Designing an antibody against acyl carrier protein

The target is acyl carrier protein, with this sequence: MFNKVVEIIIEQLGVEDKEITMETSLMKDLEADSLDAVEIIMALEDEFGIEIPDTEAENFKSIGDIVKYIEANK

The starting antibody Fv, numbered sequentially along each chain, is: VH: QVQLQQSGTELMRPGASVKISCKAFGYTFTRYTINWMKQRPGQGLDWIGYIGLGNGSTTNNRKFKGKATLTVDRSSSTAYMELSSLTSEDSAVYYCARGFGKISKFLYWGQGTLVTVSA VL: DIVLTQSPTYLAVSLGQRATISCRASESVYFLDNYLLHWYQQKPGQPPKLLIYRASRLQSGIPARFSGSGSRTDFTLTINPVETDDVATYYCQQSLQTPYTFGSGTKLEIK

Here is the predicted structure of the unmutated complex.
Amino acid sequence: MFNKVVEIIIEQLGVEDKEITMETSLMKDLEADSLDAVEIIMALEDEFGIEIPDTEAENFKSIGDIVKYIEANK
Amino acid sequence: QVQLQQSGTELMRPGASVKISCKAFGYTFTRYTINWMKQRPGQGLDWIGYIGLGNGSTTNNRKFKGKATLTVDRSSSTAYMELSSLTSEDSAVYYCARGFGKISKFLYWGQGTLVTVSA
Amino acid sequence: DIVLTQSPTYLAVSLGQRATISCRASESVYFLDNYLLHWYQQKPGQPPKLLIYRASRLQSGIPARFSGSGSRTDFTLTINPVETDDVATYYCQQSLQTPYTFGSGTKLEIK
Repeated sequence: MFNKVVEIIIEQLGVEDKEITMETSLMKDLEADSLDAVEIIMALEDEFGIEIPDTEAENFKSIGDIVKYIEANK
Repeated sequence: QVQLQQSGTELMRPGASVKISCKAFGYTFTRYTINWMKQRPGQGLDWIGYIGLGNGSTTNNRKFKGKATLTVDRSSSTAYMELSSLTSEDSAVYYCARGFGKISKFLYWGQGTLVTVSA
Repeated sequence: DIVLTQSPTYLAVSLGQRATISCRASESVYFLDNYLLHWYQQKPGQPPKLLIYRASRLQSGIPARFSGSGSRTDFTLTINPVETDDVATYYCQQSLQTPYTFGSGTKLEIK
């Protein structure tokens, strides 16, 4: 799960050679802006076949939060 | 595997109305829209409008006011566009595409529906 | 309405060379540190295919020989090197405000 989520995020942001862990922040560590975040959520929904409501997405602080949500809702 | 599948070719007479469909396969997401585009043979694309999959809210291009009506059936994840009072100027390929508000880049497109209006 | 003016209308480029396609918007398409200007490729009988979004972001699955640049009102799609598979019509599109609008298109041919 973690590896697939990271793969999608790396592709969407065009980041390479960065260490990404469950604690990595999209905004702070990967410098994603609000439009990047929206597009990442869209890509995750498409890949995993789930809906991620805005209220849930707003609470994601780290990659780990994203992974946990996807695992619980897939 | 997000997919948009459109209804088939329509051969119509002037003055009639036609309703074409765009079915979203996979998932119905409340924040996505279905956008409609018109492309006449050998010409560019005109955006007709969009409809929200979750709430049925529409935004239409003024150019198509009174011509195109957008609706959605949320239970079947199917969007519809009805073209009224058809003329030869309505002969075109019509595409649906999934969008997301202001950042509507169109990644997923239907295959297109040919509408031909002839006397 | 935001008018998108593409140039040239027709472009013939030798295999392996660089193709440059311009799109000029009648107003800035700026939004939240982004430019809401997207590029599509369309081949006959097919729907448009997204290449570049938000001016410079390469869509997943699109070859790196496609790139986009520009700011405010002036945008460029670059194909380098041009390959035979690139024979198509190219469109820019803005999503800053409704009605969303497309450029009139640039047809790329191999000479």

Every structure and effect described here is a computed prediction, not a measurement.

The first trial changes heavy-chain Tyr27 to Thr, Arg98 to Lys and Tyr108 to His, along with light-chain Leu36 to Phe. It ranks lower than the start. Neither design settles into a reliable pose, so no contact explains the drop.

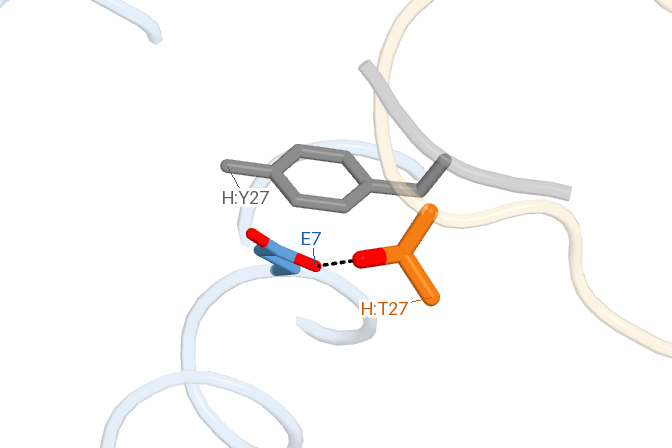
Heavy-chain Tyr27 to Thr near target Glu7, overlaid with the old side chain gray, the new one orange and the target blue. In every panel, a dashed line is a polar contact in that particular model; the text counts only contacts that most of the models share.

The second trial combines heavy-chain Thr30 to Ile, Tyr32 to Glu and Tyr108 to Val with light-chain Phe31 to Ala. This set is predicted to bind more weakly. Adding a negative charge may be unwelcome against so acidic a target, but we cannot single out one mutation.

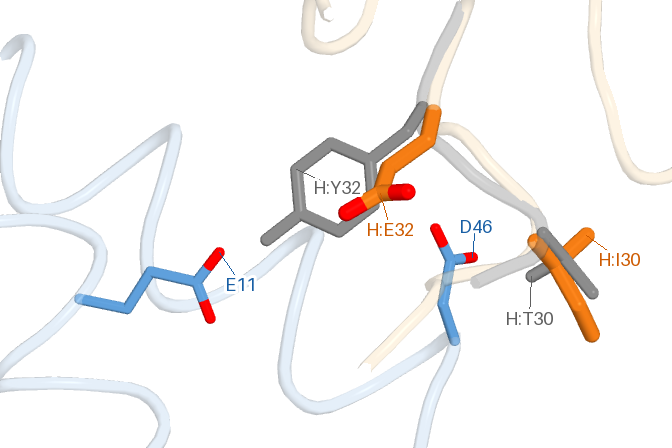
Heavy-chain Thr30 to Ile and Tyr32 to Glu, with target Glu11 and Asp46.

Next we change light-chain Arg54 to Gln, in CDR-L2, and the design ranks lower. The pose is still uncertain, but glutamine keeps a polar tip while giving up the positive charge, so that charge may matter.

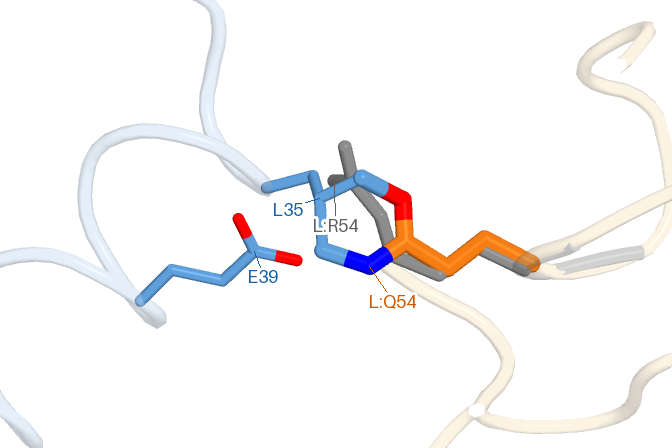
Light-chain Arg54 to Gln, with target Leu35 and Glu39.

Heavy-chain Thr28 to Lys, in CDR-H1, ranks about level with the start, which remains the best design so far. The placement stays unclear, and an extra positive charge is apparently not enough in itself.

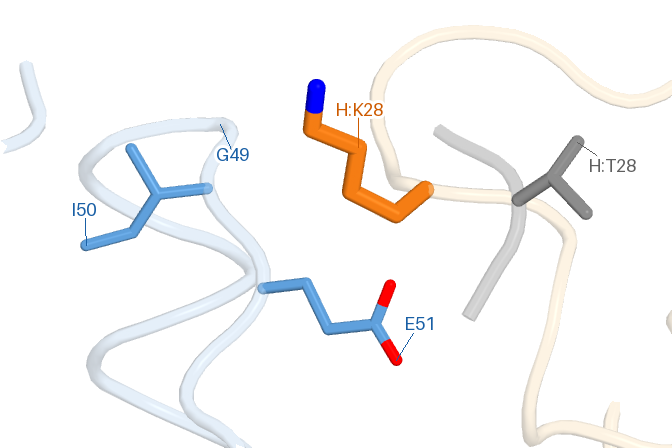
Heavy-chain Thr28 to Lys, with target Gly49, Ile50 and Glu51.

In the same loop, heavy-chain Arg31 to Leu is predicted to be harmful. We have no dependable contacts to compare, though a hydrophobic side chain plausibly offers an acidic surface less than arginine does.

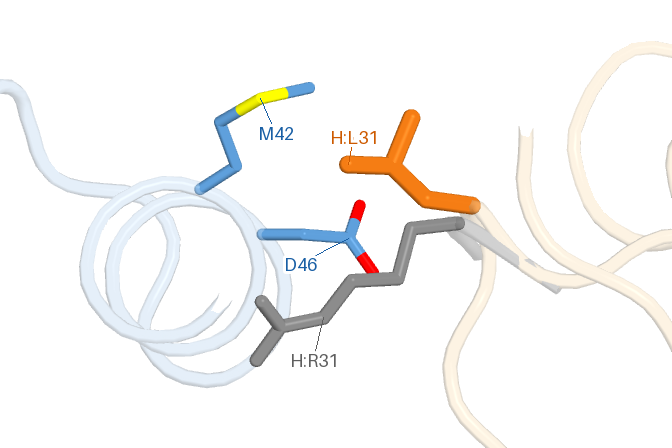
Heavy-chain Arg31 to Leu, with target Met42 and Asp46.

Moving to CDR-L1, light-chain Phe31 to Ser ranks lower. Serine removes a large nonpolar ring, as alanine did in the second trial. That ring may be useful for packing, but without a settled pose this is an inference.

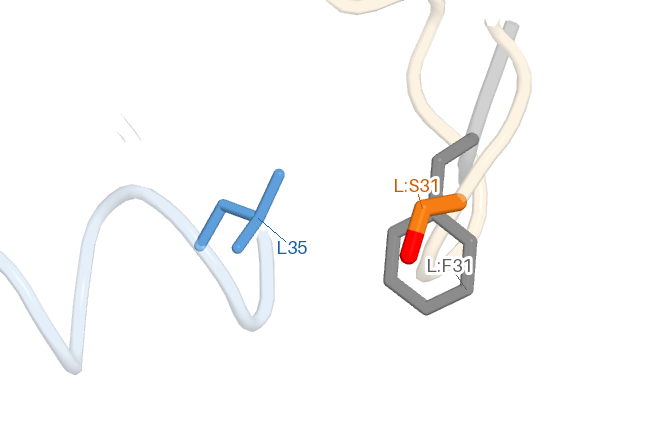
Light-chain Phe31 to Ser, with target Leu35.

With light-chain Arg57 to Tyr, in CDR-L2, the antibody is predicted to bind more weakly. The pose remains unresolved. Tyrosine can donate a hydrogen bond but cannot form a salt bridge, which may be the cost.

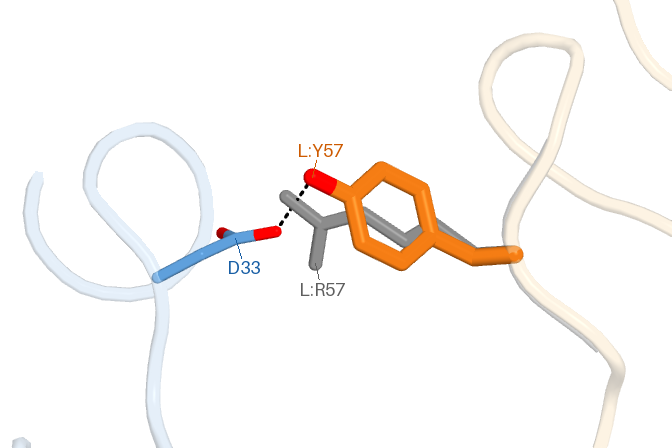
Light-chain Arg57 to Tyr, with target Asp33.

We return to light-chain Arg54 and change it to Tyr, which also ranks below the start. There are again no trustworthy contacts, but two quite different neutral replacements have now lost ground here, pointing to the charge.

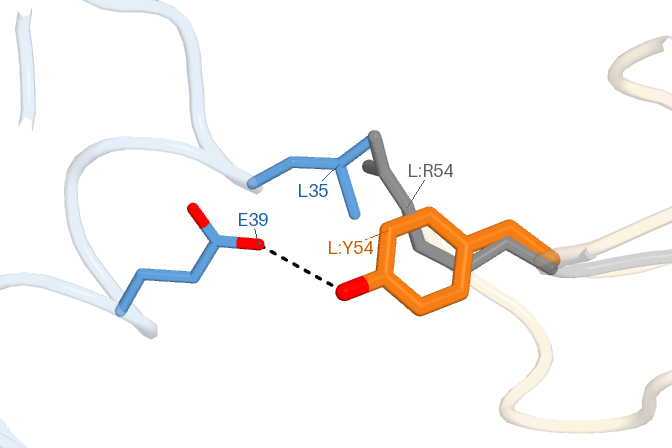
Light-chain Arg54 to Tyr, with target Leu35 and Glu39.

Light-chain Tyr53 to Arg, in the framework just before CDR-L2, is predicted to bind more tightly and becomes the best design so far. Now we have a pose we can read. The new arginine packs against target Glu39, forms a salt bridge with it, and hydrogen bonds to the backbone of target Gln12. Its long, charged side chain can serve both partners, which probably helps fix the antibody in place.

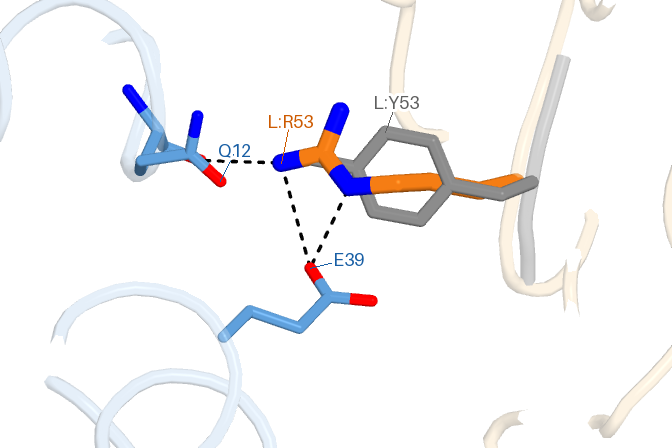
Light-chain Tyr53 to Arg, with target Gln12 and Glu39.

Keeping that arginine, we change heavy-chain Lys105 to Gly, in CDR-H3. The result ranks far lower. The lysine lay against target Glu39 and made a salt bridge to it, and with glycine the whole pose becomes uncertain. Glycine has no side chain to offer and may also loosen the loop.

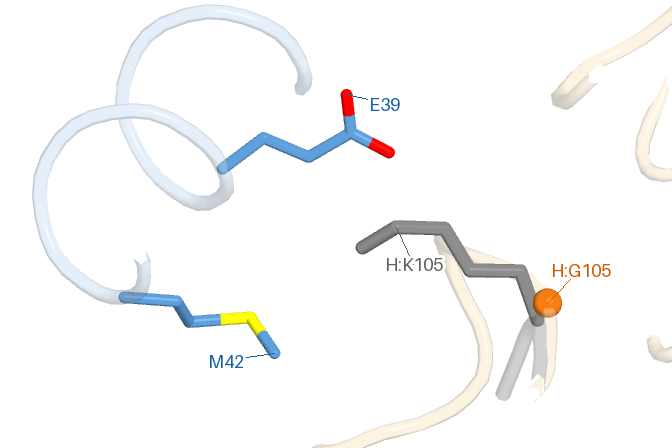
Heavy-chain Lys105 to Gly, with target Glu39 and Met42.

Light-chain Arg57 to Trp is predicted to be very harmful. In the best design so far, this arginine forms salt bridges with target Asp33 and Asp36, and with tryptophan no clear pose survives. Like tyrosine earlier, a neutral aromatic seems a poor partner for two neighboring carboxylates.

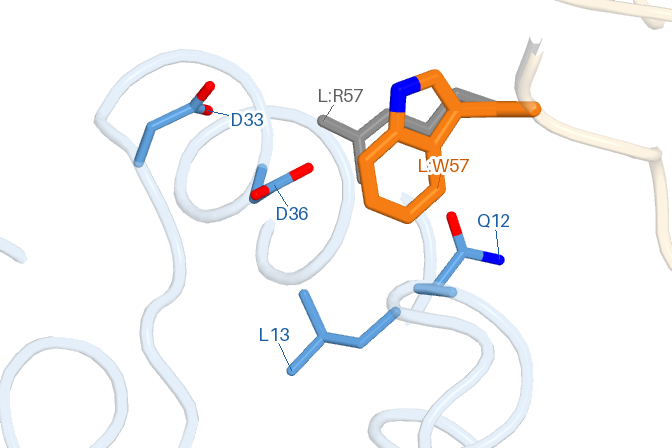
Light-chain Arg57 to Trp, with target Gln12, Leu13, Asp33 and Asp36.

Light-chain Leu32 to Trp, in CDR-L1, also ranks far lower. The leucine only grazes target Ser34 and Leu35, yet the variant loses its defined pose. Such slight contacts do not explain the size of the drop, although the bulky ring may simply not fit.

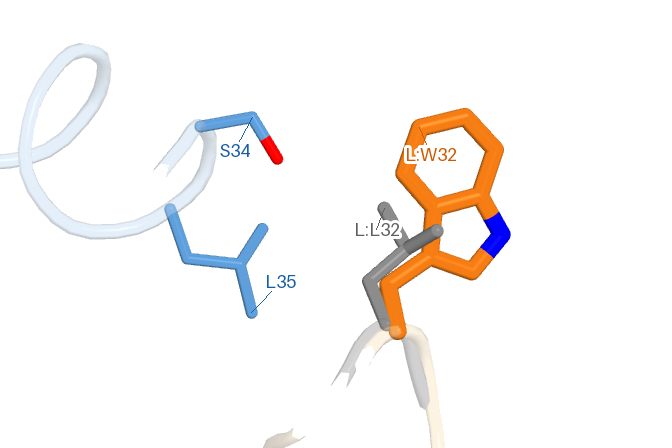
Light-chain Leu32 to Trp, with target Ser34 and Leu35.

Back in CDR-H3, heavy-chain Lys105 to Tyr is predicted to bind much more tightly, and we carry it forward. The salt bridge to target Glu39 gives way to a hydrogen bond, while packing against that residue continues. Taken with the glycine result, this suggests the position needs a side chain that reaches Glu39, but not necessarily a charge. Light-chain Arg53 already supplies one, and a rigid ring may fill the space better than lysine.

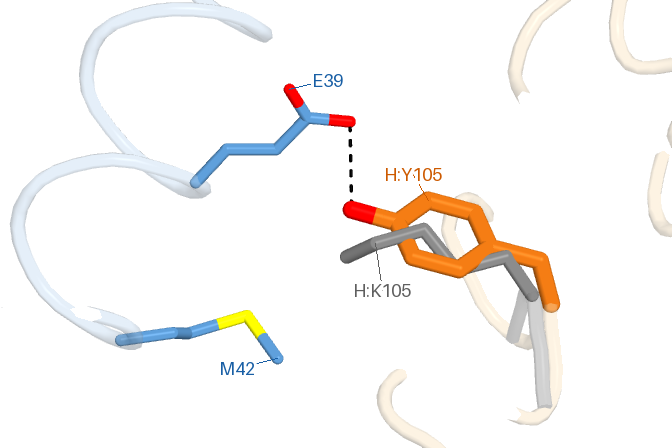
Heavy-chain Lys105 to Tyr, with target Glu39 and Met42.

The next trial brings together heavy-chain Tyr27 to Gly, Tyr32 to Arg and Gly52 to Asp, with light-chain Phe31 to Tyr. It ranks higher, and all four enter the best design so far. In CDR-H1, heavy-chain Tyr32 packed on target Met42 and hydrogen bonded to Glu45. The arginine packs on both, hydrogen bonds to the Met42 backbone, and forms salt bridges with Glu45 and Asp46.

The other three change little locally. Heavy-chain position 27 still only brushes target Asp46, heavy-chain position 52 still has no lasting contact, and light-chain Tyr31 rests on target Leu35 as phenylalanine did. Elsewhere, heavy-chain Ile103 gains packing on Leu35. Lost are the salt bridge from heavy-chain Arg31 to target Asp54 and the hydrogen bonds from heavy-chain Tyr108 to Asp46 and light-chain Ser60 to Glu11. The new arginine is a tempting explanation for the gain, but no variant tests it alone.

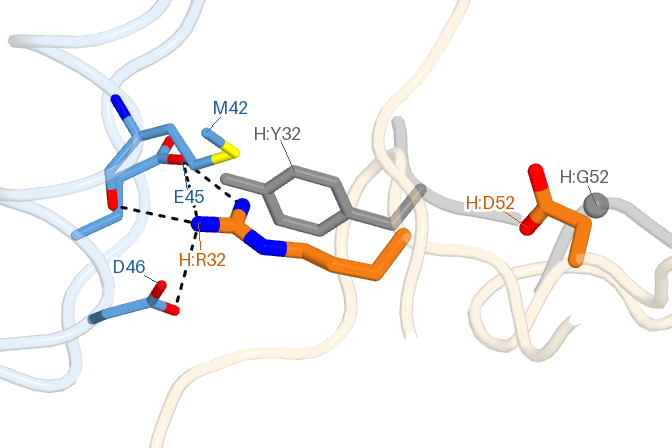
Heavy-chain Tyr32 to Arg and Gly52 to Asp, with target Met42, Glu45 and Asp46.

Heavy-chain Phe100 to Tyr, in CDR-H3, is predicted to be harmless but no better, so phenylalanine stays. Both rings pack on target Val38 and Met42, and tyrosine adds a hydrogen bond to Glu45. Perhaps that bond only repays the cost of taking the hydroxyl out of water.

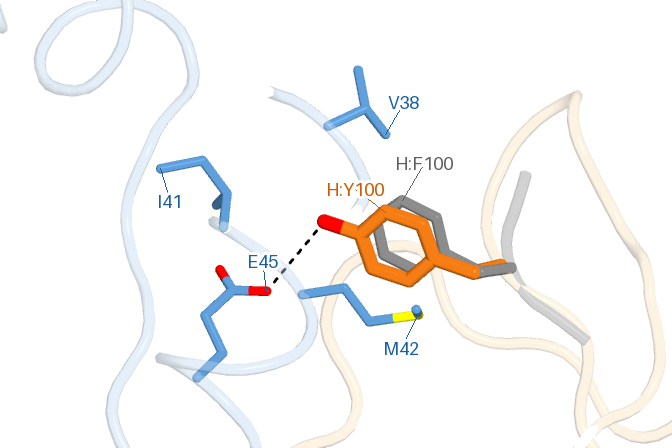
Heavy-chain Phe100 to Tyr, with target Val38, Ile41, Met42 and Glu45.

The best design overall carries light-chain Tyr53 to Arg and Phe31 to Tyr, with heavy-chain Tyr27 to Gly, Tyr32 to Arg, Gly52 to Asp and Lys105 to Tyr. It ranks far higher than the start, and its modelled interface is well defined.

Its sequence is: VH: QVQLQQSGTELMRPGASVKISCKAFGGTFTRRTINWMKQRPGQGLDWIGYIDLGNGSTTNNRKFKGKATLTVDRSSSTAYMELSSLTSEDSAVYYCARGFGKISYFLYWGQGTLVTVSA VL: DIVLTQSPTYLAVSLGQRATISCRASESVYYLDNYLLHWYQQKPGQPPKLLIRRASRLQSGIPARFSGSGSRTDFTLTINPVETDDVATYYCQQSLQTPYTFGSGTKLEIK

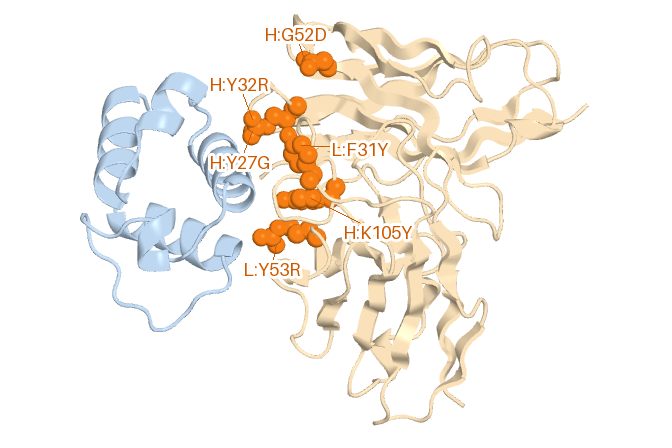
The final complex, with the target pale blue, the antibody pale orange and the changed side chains as orange spheres.

So what does this target want? The predictions favor arginines on its acidic groups. Light-chain Arg53, Arg54 and Arg57 together cover target Asp33, Asp36 and Glu39, while heavy-chain Arg31, Arg32 and Arg98 cover Glu45 and Asp46. Among those charges, target Leu35, Val38 and Met42 take nonpolar packing, supplied by heavy-chain Phe100 and Ile103 and the ring of light-chain Tyr31. At heavy-chain position 105, the favored side chain is a tyrosine that both packs on and hydrogen bonds to Glu39.

The predictions argue against neutral replacements for light-chain Arg54 and Arg57 or heavy-chain Arg31, against shrinking light-chain position 31 or heavy-chain position 105, and against tryptophan at light-chain position 32. An extra charge or hydrogen bond brings no automatic gain, and seems most useful where the side chain also fits snugly against its partner.